Residue replacements in a nanobody against an HPr domain-containing protein

The target was an HPr domain-containing protein from Lachnospiraceae: MTETVMQFKTVDDIIRFSRAAEQCTSHTYIMQGKTKICADDLLAIFCVDYTVPVVVIYEDATEFAHAMMTEKAKVKKKKR

The starting binder was a nanobody: QVQLQESGGGLVQAGGSLRLSCAASGTTSGIKAMGWYRQAPGKEREFVAAIIQYRITFYADSVKGRFTISRDNAKNTVYLQMNSLKPEDTAVYYCAVSRLDEDTGRPSRYWGQGTQVTVSS

Computed backbone of the complex, before any changes:
């Protein structure tokens, strides 16, 4: 397992993170104090206070990074 | 201690519509998100839609454009308007709520009992 500290900046970043976790076969967790949330649970992730950094735990950080690249590619809409 | 009362499920022909309701009661302060999941026979429960902060909505790709989630804040009630229903929408639909205890900071997830939606061809 890989542990990192992250600061999310926007709600869209949090949602994209959760969608990436949904694509993975491995688990990704967000921790804050005594709270541990499965990152792929869109309903639960909004119980965490994102105004401060959180701890993220990856069972497979390589799988997650790949899923995150796919999610970022989906966000390439340009306004005309 | 959040109690969830679901209603609105039933049998409908393909192309039809249903509206699900879920009323939250009990200790409703600190509710952060309300939403819907569904579980078809032989499959894992899957996310359908959620609403946070009274206005921000998210949908599973399979239901975008057909389903609309909304919330009546005064009643602590969430609705799922399901249009253009397909046989693959057949499932037990579960209301779900995430609440944060404002005093302890501890999150809790609450589930309804589920309501059957059956879409015939």
């Amino acid at each position: 397992m890989t542990e990192t500290v992250m600061q999310f900046k926007t709600v869209d970043d949090i949602i994209r993170f959760s969608r990436a976790a949904e694509q993975c076969t491995s688990h990704t967790y967000i921790m804050q104090g005594k709270t541990k949330i499965c990152a792929d649970d869109l309903l639960a992730i909004f119980c965490v206070d994102y105004t401060v950094p959180v701890v993220v735990i990856y069972e497979d950080a390589t799988e997650f990074a790949h899923a995150m690249m796919t999610e970022k590619a989906k966000v390439k809409k340009k306004k005309r | 201690q959040v109690q969830l009362q679901e209603s609105g499920g039933g049998l409908v022909q393909a192309g039809g519509s249903l509206r699900l309701s879920c009323a939250a009661s009990g200790t409703t302060s600190g509710i952060k998100a309300m939403g819907w999941y569904r579980q078809a026979p032989g499959k894992e429960r899957e996310f359908v839609a959620a609403i946070i902060q009274y206005r921000i909505t998210f949908y599973a790709d399979s239901v975008k454009g057909r389903f609309t989630i909304s919330r009546d804040n005064a009643k602590n009630t969430v609705y799922l308007q399901m249009n253009s229903l397909k046989p693959e929408d057949t499932a037990v639909y579960y209301c779900a709520v995430s609440r944060l205890d404002e005093d302890t900071g501890r999150p809790s997830r609450y589930w309804g009992q589920g309501t059957q939606v059956t879409v015939s061809s």

The site comprised target residues V11, D12, I15, R19, F46, C47 and K78 in helices, T35 and I37 in strands, and K34, D41, L42, L43, A44, V48 and T51 in loops. Numbering is sequential along each chain and follows no antibody scheme. All structures and outcomes were computed, and none was confirmed by experiment. Each variant was made from the best design so far, called the template.

S98N replaced a CDR3 serine that lay against target L43 and hydrogen-bonded to its backbone. Compared with the template, the variant was predicted to bind more weakly. It could not be placed reliably on the target, so the cause remained unclear.

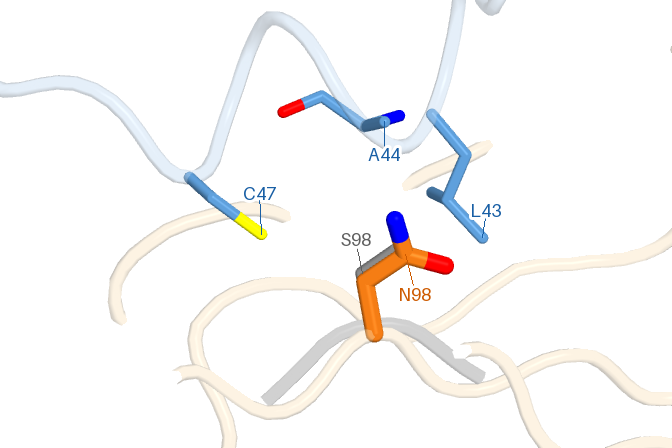
S98N with target L43, A44 and C47, the old side chain in gray, the new in orange and the target residues in blue. Only one of the repeated predictions is pictured each time, with dashes for its possible hydrogen bonds; the text counts only contacts that most of the models share.

R99E reversed the charge of a CDR3 residue that only grazed target C47. There was reason to expect weaker binding. No dependable bound structure emerged to explain why.

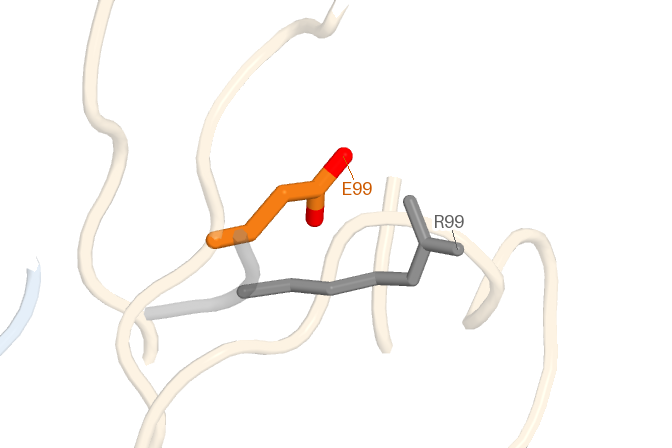
R99E, with no target residue close enough to draw.

P107V replaced a CDR3 proline resting on target T35, I37 and C47. All told, the variant was modelled as binding more strongly, and it became the template. Valine traded target T35 for A44, and may have fitted this nonpolar patch better than the rigid proline. Binder F58 meanwhile lost contact with target F46, and binder S98 lost its hydrogen bond to target L43.

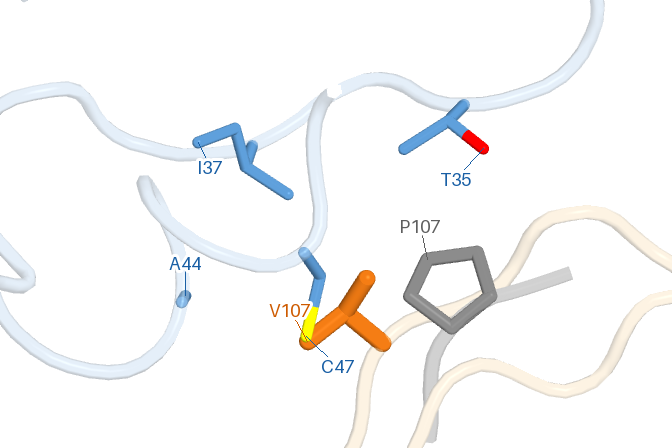
P107V with target T35, I37, A44 and C47.

K32V replaced a CDR1 lysine that leaned on target C47. So altered, the binder was expected to bind less readily. Its placement was too uncertain to show what valine touched.

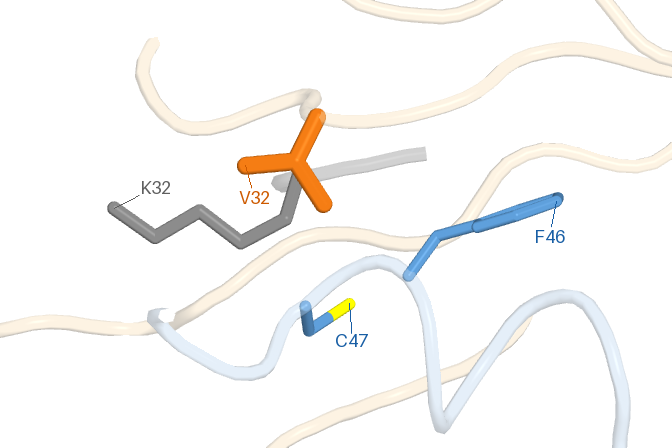
K32V with target F46 and C47.

A96V enlarged a CDR3 residue that scarcely reached target L43. When it was introduced, predicted binding was essentially unchanged, so alanine stayed. Valine packed against target L43 while binder R109 ceased to, perhaps an even exchange.

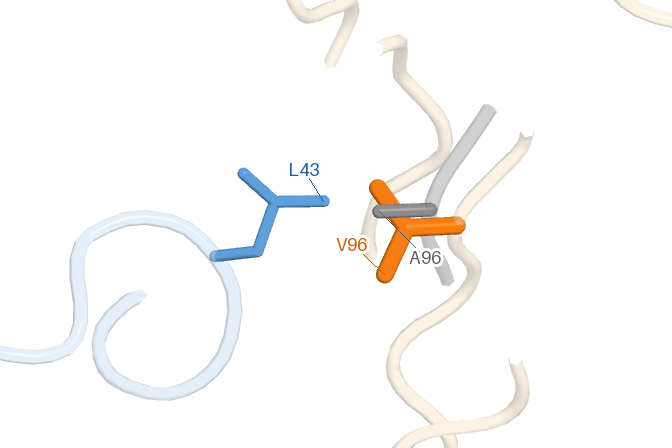
A96V with target L43.

S98D replaced the binder serine that now touched target L43 and A44 and hydrogen-bonded to the latter's backbone. With it in place, computed binding was about the same, and serine was retained. Aspartate preserved those contacts but brought its negative charge near target D41, apparently at no net cost.

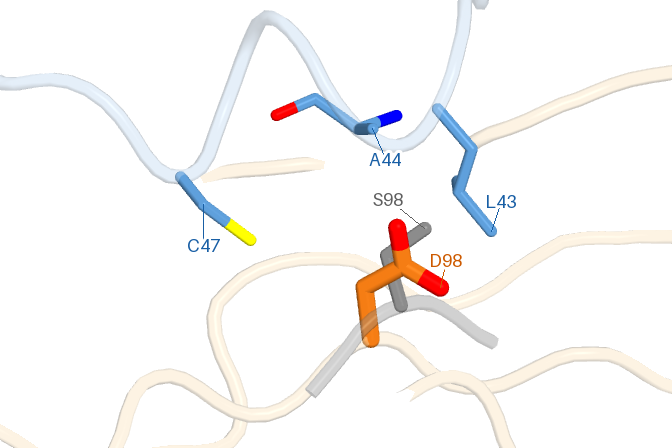
S98D with target L43, A44 and C47.

S98T added a methyl group to the same serine beside target L43 and A44. Variant and template were predicted to bind alike, and the template stood. Threonine reached target C47 but lost the hydrogen bond to A44, changes that may have cancelled.

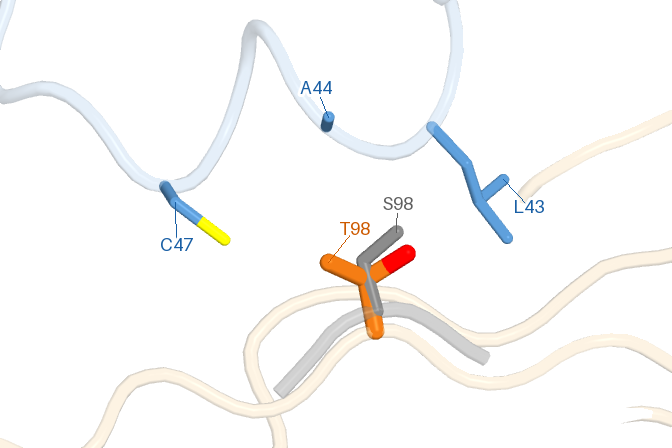
S98T with target L43, A44 and C47.

R109H replaced a CDR3 arginine that formed a salt bridge with target D41 and touched L43. There was reason to expect neither stronger nor weaker binding, and arginine stayed. Histidine hydrogen-bonded to target D41 and lay against L43 and A44, suggesting that another polar partner could stand in for the salt bridge.

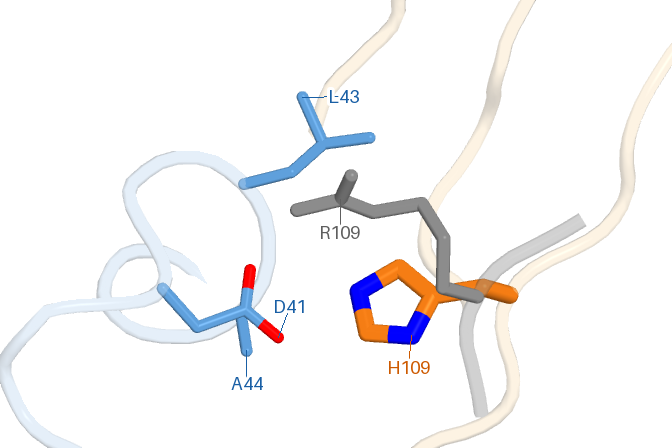
R109H with target D41, L43 and A44.

F58Y added a hydroxyl to a CDR2 ring that contacted target I15, R19 and L42. Overall, the variant was predicted to bind more strongly, and it became the template. Tyrosine still touched target I15 and L42 but no longer R19. A polar tip may have suited this border between nonpolar and charged surface, though no new contact explained the gain.

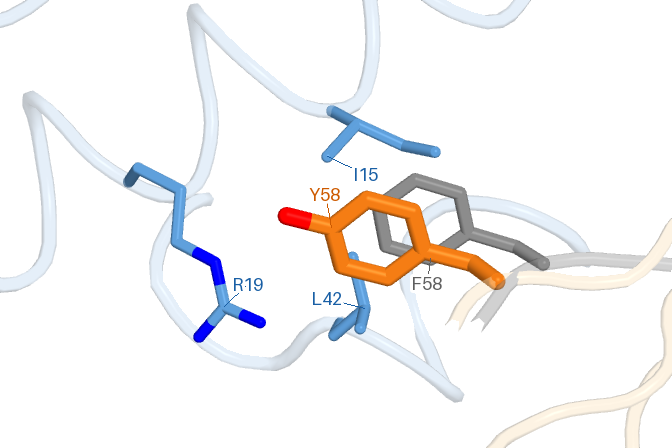
F58Y with target I15, R19 and L42.

S98W put tryptophan in place of the binder serine lying against target L43 and A44. Carrying it, the binder was expected to bind far less readily. Tryptophan touched the same residues, but binder R109 lost its salt bridge to target D41, and binder Y58 left target L42. The bulky ring probably disturbed the surrounding fit.

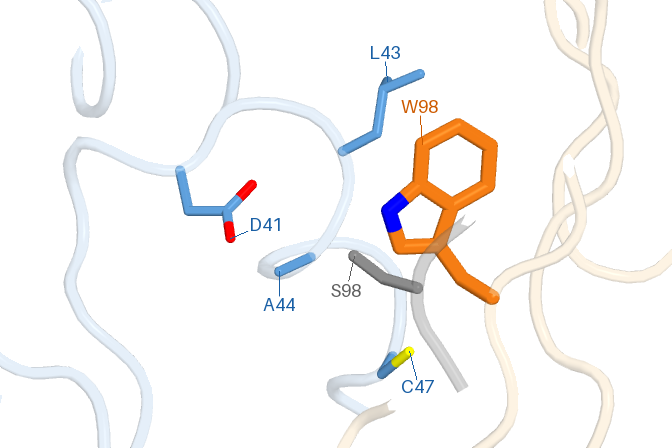
S98W with target D41, L43, A44 and C47.

D103L replaced a CDR3 aspartate whose backbone hydrogen-bonded to target K34. When it entered the template, modelled binding was essentially unchanged, and it was not kept. Leucine only brushed target K34, which suggested that the hydrogen bond contributed little.

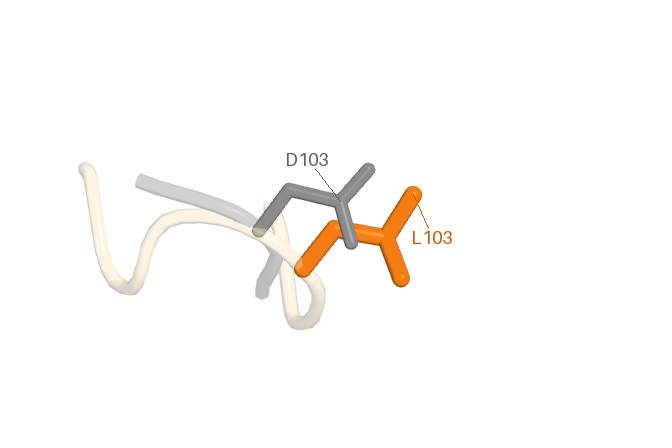
D103L, with no target residue close enough to draw.

I52L changed the branching of a CDR2 side chain resting on target F46. With leucine in place, predicted binding about matched that of the template, which kept isoleucine. Leucine also met target F46, so either hydrophobic shape seemed to serve.

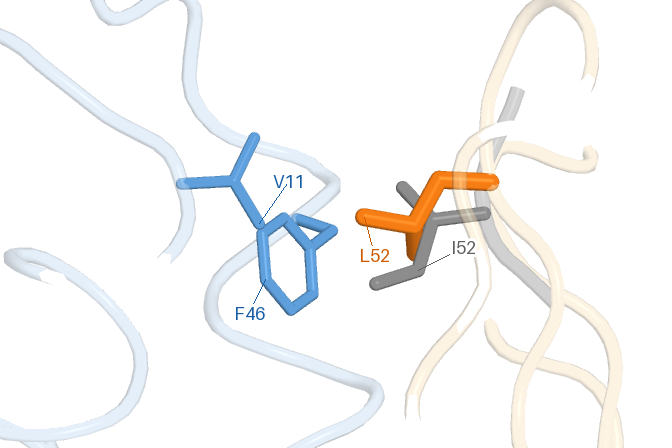
I52L with target V11 and F46.

S98T was next made in the template carrying Y58, where the serine touched target L43 and A44. Against this template, the variant was predicted to bind more weakly. Threonine added contact with target C47 and a hydrogen bond to the L43 backbone, so the contacts did not explain the loss. The same replacement had been neutral earlier, suggesting that its effect depended on the rest of the binder.

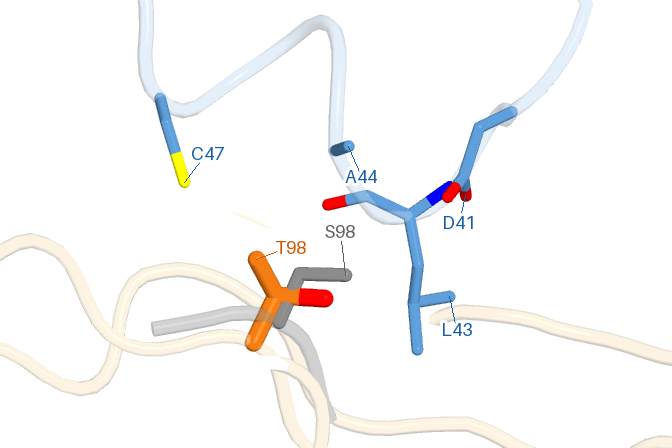
S98T with target D41, L43, A44 and C47.

G35Y placed an aromatic side chain at a CDR1 glycine that hardly met target L43. There was reason to expect stronger binding, and the variant became the template. Tyrosine nestled against target L42, L43 and F46 and hydrogen-bonded to the backbone of L42 and L43. It probably filled vacant space, its ring covering hydrophobic side chains while its hydroxyl paired with polar backbone groups.

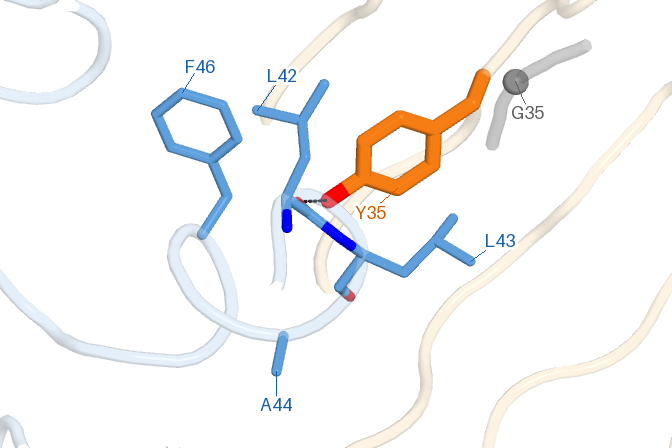
G35Y with target L42, L43, A44 and F46.

R55G removed a CDR2 side chain that had no lasting contact with the target. All told, the variant was computed to bind more strongly, and it was carried forward. Glycine made no steady contact either, but binder Y58 left target V11 and gained a hydrogen bond to target R19. The benefit was probably indirect, perhaps because glycine let the loop settle differently.

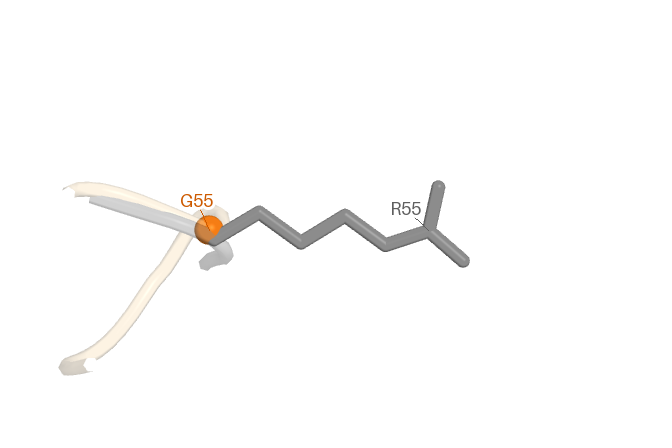
R55G, with no target residue close enough to draw.

K32V was then made in this template, where the binder lysine still lay against target C47. So changed, the binder was expected to bind far less readily. Valine also touched target C47, so the contacts left the loss unexplained. Both tests of this replacement suggested that a short, branched side chain could not supply something lysine offered, possibly reach or charge.

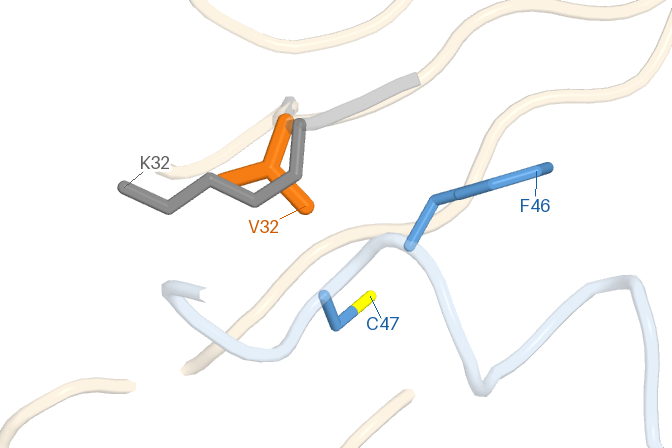
K32V with target F46 and C47.

The best design overall was G35Y+R55G+F58Y+P107V, predicted to bind far better than the start, with moderate confidence in its modelled interface. Its sequence was: QVQLQESGGGLVQAGGSLRLSCAASGTTSGIKAMYWYRQAPGKEREFVAAIIQYGITYYADSVKGRFTISRDNAKNTVYLQMNSLKPEDTAVYYCAVSRLDEDTGRVSRYWGQGTQVTVSS

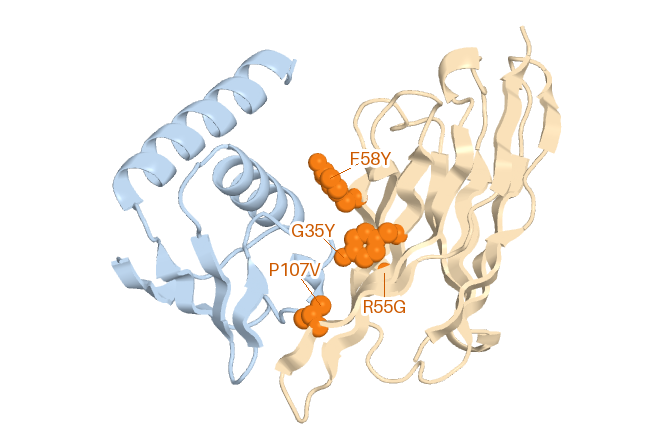
The final complex, with the target in pale blue, the binder in pale orange and the side chains that differ from the start as orange spheres.

The predictions favored a binder that covered the hydrophobic patch of target L42, L43, A44, F46 and C47 and hydrogen-bonded to its backbone. Binder Y35 did both. Binder Y37, F47 and W111 in the framework added packing on the leucines, valine at binder position 107 covered target A44 and C47, and either isoleucine or leucine at position 52 suited target F46.

Around that patch, the predictions favored tyrosine at binder position 58 facing target I15 and R19, glycine at binder position 55, and lysine at 32. Binder position 109 accepted arginine or histidine as a partner for target D41. At binder position 98, nothing tried surpassed the small serine: aspartate was tolerated, threonine depended on the template, and asparagine was disfavored. The replacements most to be avoided for predicted binding were S98W and K32V, and R99E was also unfavorable.